# Nanobody replacements against an SbsA Ig-like domain-containing protein

The target is an SbsA Ig-like domain-containing protein from Cystobacterineae.

Target sequence, possibly a single domain: MRRLLWVGLLGCAGCLEPGDPFLSAADTKPPEVVSTEPGPGGTVSARGTVQILFSERMETRTLRPGIAVFEGRVEVPLTVTAPPELEGEDGVERGDVPSTITVSAEAGSFTPGTAYTLVLRTLLTDSQGNPLAQEVRVPFRTEP

Starting nanobody, numbered sequentially rather than by an antibody scheme: EVQLVESGGGLVQAGGSLRLSCVASGIISSKRVLAWYRQPPGNERDWVATIHGSHTIYADSVKGRFTVSRDNAKNTLYLQMNSLEPEDTATYYCWDEFTRIWGQGTLVTVSS

Predicted complex (target, then binder):
Amino acid sequence: MRRLLWVGLLGCAGCLEPGDPFLSAADTKPPEVVSTEPGPGGTVSARGTVQILFSERMETRTLRPGIAVFEGRVEVPLTVTAPPELEGEDGVERGDVPSTITVSAEAGSFTPGTAYTLVLRTLLTDSQGNPLAQEVRVPFRTEP
Amino acid sequence: EVQLVESGGGLVQAGGSLRLSCVASGIISSKRVLAWYRQPPGNERDWVATIHGSHTIYADSVKGRFTVSRDNAKNTLYLQMNSLEPEDTATYYCWDEFTRIWGQGTLVTVSS
Repeated sequence: MRRLLWVGLLGCAGCLEPGDPFLSAADTKPPEVVSTEPGPGGTVSARGTVQILFSERMETRTLRPGIAVFEGRVEVPLTVTAPPELEGEDGVERGDVPSTITVSAEAGSFTPGTAYTLVLRTLLTDSQGNPLAQEVRVPFRTEP
Repeated sequence: EVQLVESGGGLVQAGGSLRLSCVASGIISSKRVLAWYRQPPGNERDWVATIHGSHTIYADSVKGRFTVSRDNAKNTLYLQMNSLEPEDTATYYCWDEFTRIWGQGTLVTVSS
């Protein structure tokens, strides 16, 4: 596992890098899972969708590796959909606008009457690369 | 198609309260993410509050003072605004995330 270090104002390669205050951190909040539909222990139609409300916009490239649904130990192939972007994207530079992600079975249906677990992994990041702080697991069931 | 109509805006003194309503055409299910935004004079639209199912989330500037709720029987989203401050002066909009539809807005003016 390789940690990337980068240097100060000049971006100069090959220099020994001092502790630059601008390199320490941007003051950005990690994204959070605000809610899901269905909620923990909840029920959805087998042909339905699972919605995840995040506290801010999520980086699209992290959605596929970051979201899983399991039936027991078996991962279900998924379709993961972000909602359409806000027109003009006003206010999004603040990073605080909640946004949903929608998940459905790639086959078009989950198995009816079946227990599943939604898993939201720390690979999920906001647009600035801040990861989800902890993995979130949400049990749900499909209707018979 | 969803249409959104806001009402309840007006002039109020600082420290006062107002309740805004947003009537939606069509049925609003628990799967709909609905929100309130506001646009202060001369500024961009800012997010205020979001409701999804039974869950609500608020911008820090309004937390503890504003409450979002819905009445599914009336297809209506509400924003209860308490302890109003002059900085809350704005045109308030409701918004449906799924359709990306905005209402036409209702003006709230908070005087000191």

All structures and outcomes here are computed predictions, and none has been tested experimentally.

## 1. R32N, V33L and H52F

In the binder's CDR1, R32 has no lasting contact and V33 only grazes target T100. In CDR2, H52 hydrogen-bonds to target S35 and rests against E37 and L53. Together, the three replacements increase predicted affinity, and this design becomes the incumbent.

L33 now lies against target S99 and T100, F52 covers target Q51, L53 and T100, and N32 stays unengaged. Binder T50 reaches target P98 and binder E97 hydrogen-bonds to target S99, while binder D46 loses its salt bridge to target R94. Better nonpolar packing is a plausible cause, though no single replacement can take the credit.

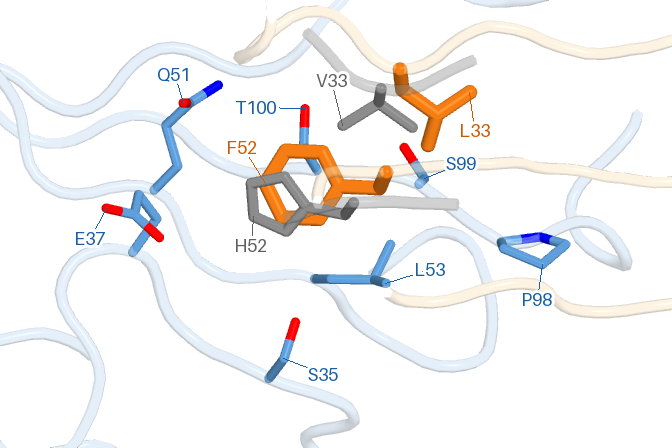
H52F and V33L near target S35, L53, S99 and T100, with old side chains gray, new ones orange and target residues blue. Throughout, dashed lines are the polar contacts of just the one model drawn; some don't hold up in repeat predictions, and the text doesn't count them.

## 2. I57L

I57 in CDR2 touches target V34 and P98. With I57L, the binder is predicted to hold the target more firmly, so leucine is carried forward.

L57 keeps only the P98 contact, so the contacts alone do not explain the gain. Leucine branches farther from the backbone than isoleucine and may fit with less strain.

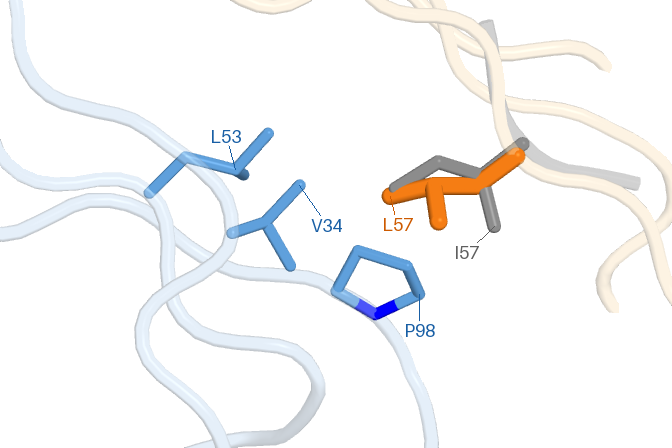
I57L beside target V34, L53 and P98.

## 3. L33E

L33 in CDR1 sits against target S99 and T100. Introduced into the binder, L33E gives a predicted affinity that is severely compromised, and the incumbent stays.

No reliable binding pose emerges. Burying a carboxylate here probably costs its hydration without supplying a positive partner.

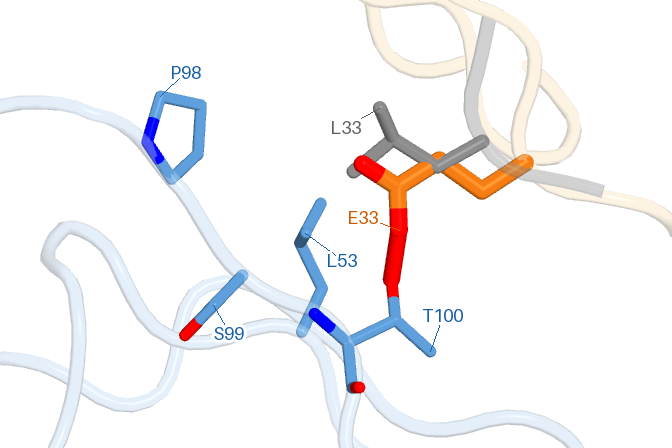
L33E with target L53, P98, S99 and T100.

## 4. F52L

In the incumbent, F52 spans target E37, Q51, L53 and T100. The F52L replacement decreases predicted affinity and is dropped.

Leucine reaches only Q51 and L53, and binder W95 loses touch with target L86. Both side chains are hydrophobic, which suggests that the ring's broad, flat shape matters too.

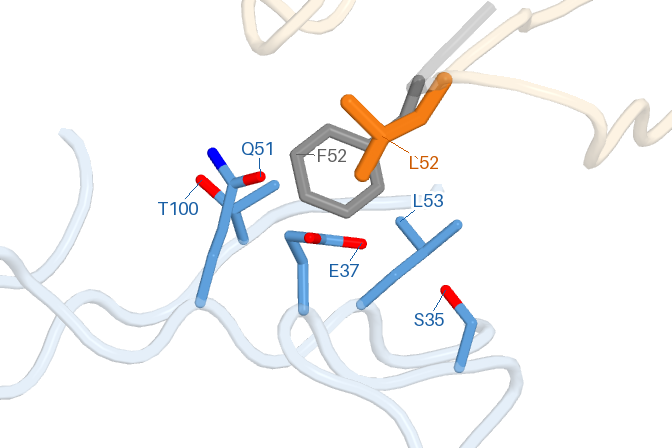
F52L among target E37, Q51, L53 and T100.

## 5. G53V

G53 in CDR2 makes no persistent contact. With G53V, the binder is expected to grip the target more tightly, making this the new incumbent.

V53 leans on target E37. Valine may cover the nonpolar stem of that glutamate, and it may also restrain a loop that glycine leaves flexible.

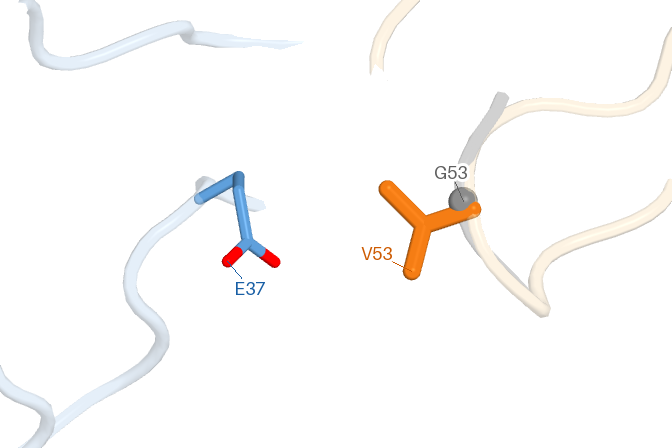
G53V next to target E37.

## 6. L34M, H55N and R100N

L34 in CDR1 has no stable target contact, H55 in CDR2 skims target V34, S35 and L53, and R100 in CDR3 rests on target P84. These replacements give an improved predicted affinity, and all three are kept.

N55 hydrogen-bonds to target S35 and packs against L53, N100 touches target P84 and L86, and M34 remains unengaged. Binder K31 gains a salt bridge to target E37, while binder E97 loses its packing against target T100. The new polar pairings may account for the gain, but their contributions cannot be separated.

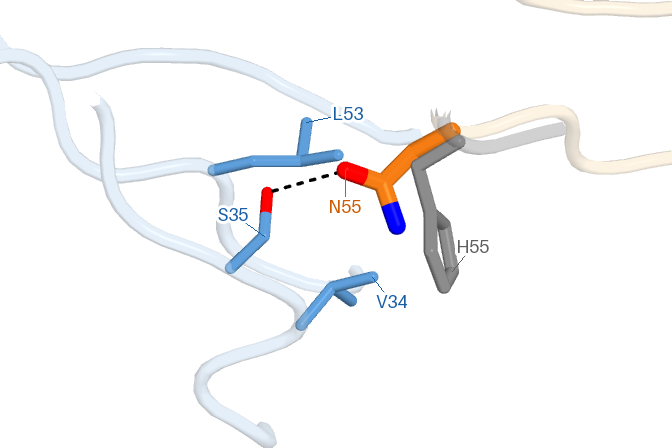
H55N beside target V34, S35 and L53.

## 7. F52W, N55F and L57V

All three sit in CDR2, where F52 covers the patch around target L53, N55 bonds to target S35 and L57 meets target P98. The combined change sharply decreases predicted affinity, so the incumbent stands.

W52 adds contacts with target S35 and T36 and a hydrogen bond to Q51, and V57 still meets P98. However, F55 merely brushes L53, with no bond to S35, and binder K31 loses its salt bridge. The lost polar pairings may outweigh tryptophan's wider footprint.

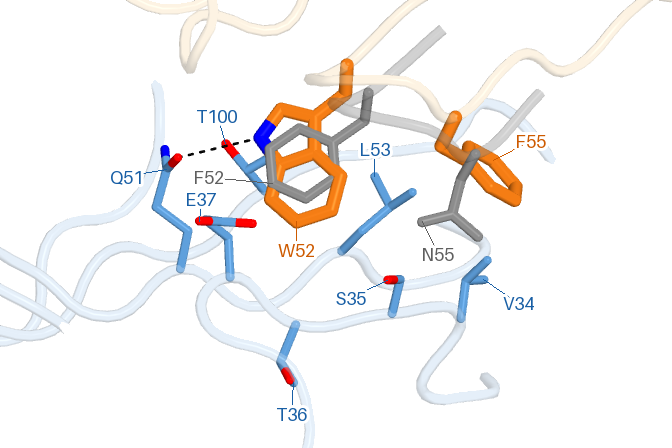
F52W and N55F near target S35, T36, E37, Q51 and L53.

## 8. F52D

Binder F52 lays its ring across target E37, Q51, L53 and T100. With F52D, the binder is predicted to hold the target far less firmly, and phenylalanine stays.

The complex cannot be modelled with confidence. Aspartate removes the ring and would put a negative charge near target E37, both likely penalties.

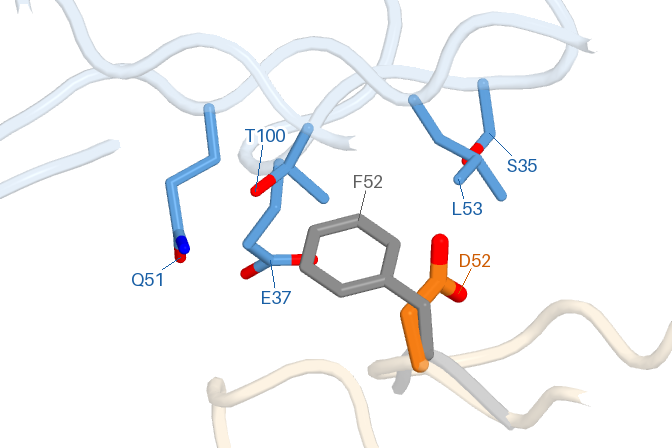
F52D laid onto the incumbent's pose, with target E37, Q51, L53 and T100.

## 9. N100G

N100 in CDR3 touches target P84 and L86. Introduced into the binder, N100G leaves predicted affinity roughly conserved, and the incumbent keeps asparagine.

Glycine makes no lasting contact, so asparagine's packing against this target loop seems to contribute little.

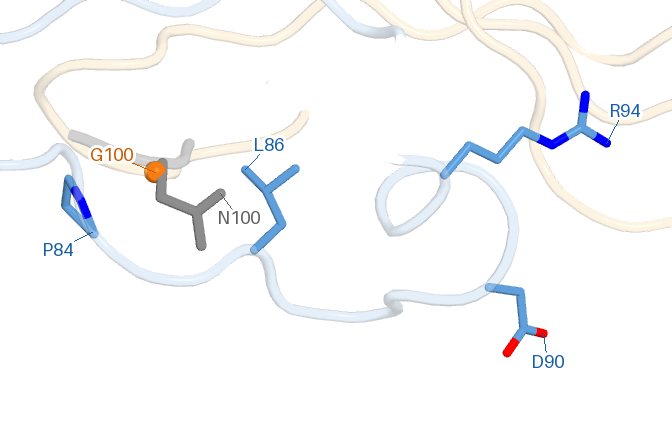
N100G near target P84, L86, D90 and R94.

## 10. K31H, V53N and L57H

K31 in CDR1 packs and forms a salt bridge with target E37, and has a backbone hydrogen bond to target Q51. Binder V53 also touches E37, while L57 meets target P98. The three replacements greatly decrease predicted affinity and are discarded.

H31 retains only the backbone bond, N53 hardly reaches E37, and H57 touches target V34 and P98. Binder R45 also loses target V92. A weaker hold around E37 is a reasonable explanation, although H57 may contribute.

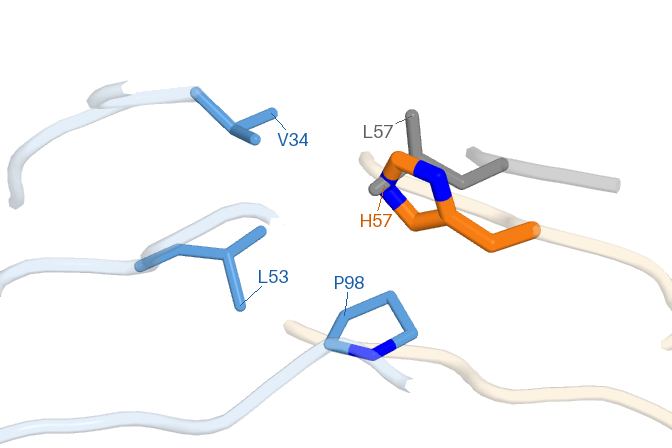
L57H beside target V34, L53 and P98.

## 11. V53Y, L57S and W95Q

In CDR2, V53 contacts target E37 and L57 contacts target P98, while W95 in CDR3 lies against target R94. With these replacements, the binder's predicted hold is much weaker, and the incumbent remains.

There is no dependable pose to inspect. Two hydrophobic side chains become smaller and polar, and tyrosine may crowd E37, so any of the three could be responsible.

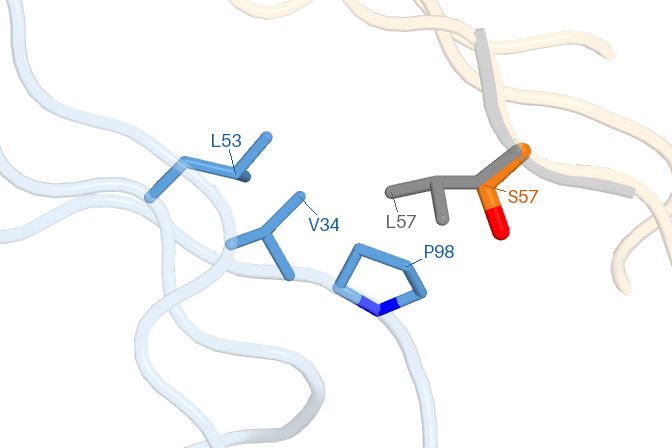
L57S laid onto the incumbent's pose, with target V34, L53 and P98.

## 12. L57F

Binder L57 rests on target P98. L57F gives a compromised predicted affinity, so leucine is retained.

The ring touches target V34, L53 and P98, but packing is lost between binder K31 and target E37, and between binder T50 and P98. The extra bulk may shift the interface, gaining local contacts at the expense of others.

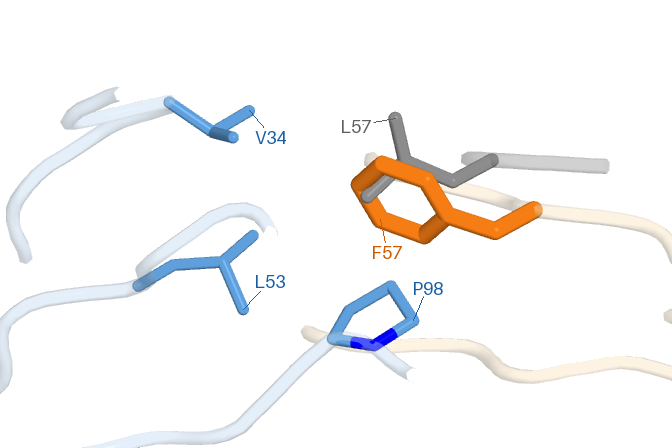
L57F with target V34, L53 and P98.

## 13. T50S, F52Q and E97F

In CDR2, T50 touches target P98 and F52 covers the patch around target L53. E97 in CDR3 contacts target P83 and hydrogen-bonds to target S99 and T100, including the T100 backbone. This combination strongly decreases predicted affinity and is not kept.

No trustworthy pose results. Phenylalanine cannot reproduce glutamate's hydrogen bonds, and the other replacements remove nonpolar surface, so several losses probably add up.

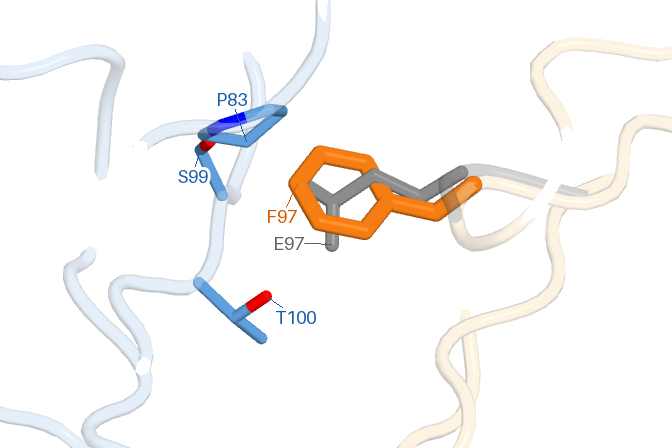
E97F laid onto the incumbent's pose, with target P83, S99 and T100.

## 14. N100W

Binder N100 lies against target P84 and L86. With N100W, the binder is predicted to hold the target less firmly, leaving the incumbent in place.

W100 touches only P84. Binder E44 gains a salt bridge to target R94, but binder K31 loses its backbone bond to target Q51 and binder R45 loses target V92. Since glycine is tolerated here, the likelier problem is bulk that shifts the binder, rather than the missing L86 contact.

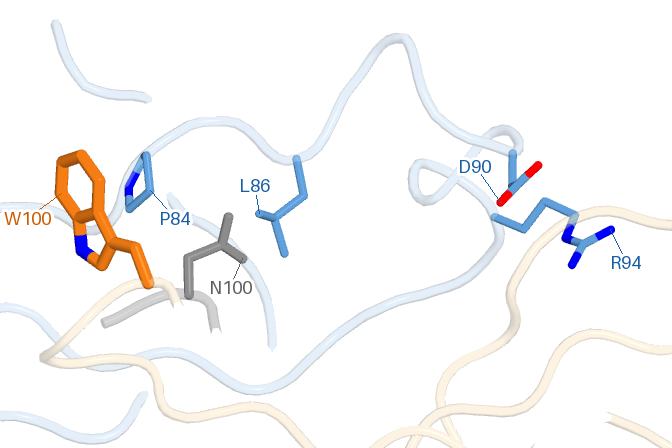
N100W near target P84, L86, D90 and R94.

## 15. K31S, E97D and F98Y

Binder K31 engages target E37 and Q51. In CDR3, E97 engages target P83, S99 and T100, and F98 grazes target P84. The replacements give a badly compromised predicted affinity and are set aside.

S31 and Y98 have no lasting contacts, and D97 keeps only a hydrogen bond to T100. Binder N32 picks up target Q51 and F52 picks up target S35, while L33 loses target S99 and N55 loses target L53. The missing lysine charge and aspartate's shorter reach are both plausible causes.

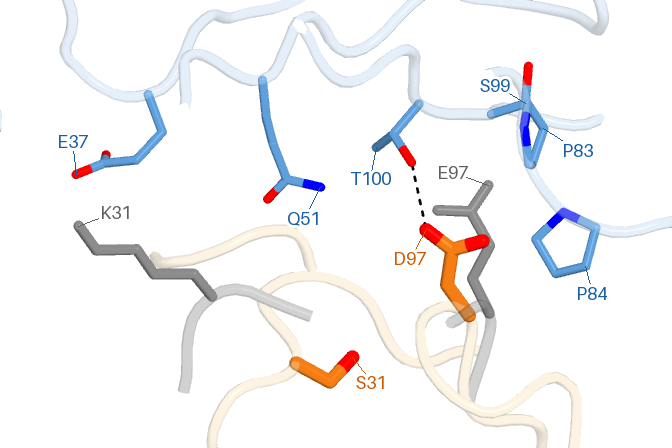
E97D and K31S with target E37, Q51, P83, S99 and T100.

## 16. T50K, F52Y and N100D

Binder T50 meets target P98, F52 covers the patch around target L53, and N100 touches target P84 and L86. Together, the replacements decrease predicted affinity by a large margin, so the incumbent is unchanged.

The pose is too uncertain for contacts to explain this. A long, charged lysine may fit poorly against P98, but the tyrosine hydroxyl or the new aspartate could also matter.

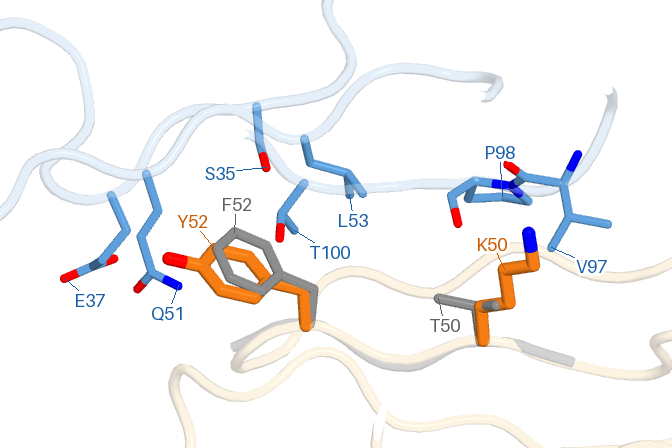
F52Y and T50K laid onto the incumbent's pose, with target E37, Q51, L53, P98 and T100.

## What this target wants from a binder

The best overall is design 6, which carries R32N, V33L, L34M, H52F, G53V, H55N, I57L and R100N. It is predicted to bind far better than the starting nanobody, with a confidently modelled interface.

Final sequence: EVQLVESGGGLVQAGGSLRLSCVASGIISSKNLMAWYRQPPGNERDWVATIFVSNTLYADSVKGRFTVSRDNAKNTLYLQMNSLEPEDTATYYCWDEFTNIWGQGTLVTVSS

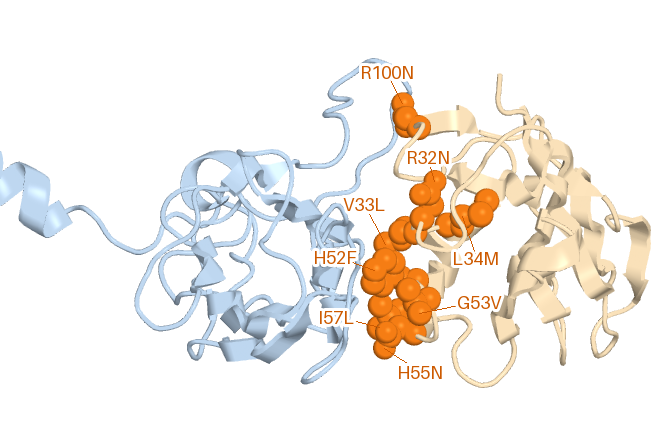
The whole final complex, with the target pale blue, the binder pale orange and side chains that differ from the start as orange spheres.

The predictions favor hydrophobic side chains of well-matched size. Single replacements support phenylalanine at binder position 52 over target Q51, L53 and T100, valine at 53 against target E37, and leucine at 57 on target P98. They also favor leucine over glutamate at 33, against target S99 and T100.

Around that core, the favored design pairs K31 with target E37, N55 with target S35, and E97 with target S99 and T100, though the evidence for these comes only from combined replacements. Framework residues Y37, R45 and W102 pack around target V92, and framework W47 meets target V97 and P98, but none is tested by replacement.

The predictions disfavor acidic residues at binder positions 33 and 52, shrinking 52 to leucine, and bulky rings at 57 or 100, although 100 can lose its side chain at little cost. Extra contacts from a larger residue do not appear to help when established ones are lost elsewhere.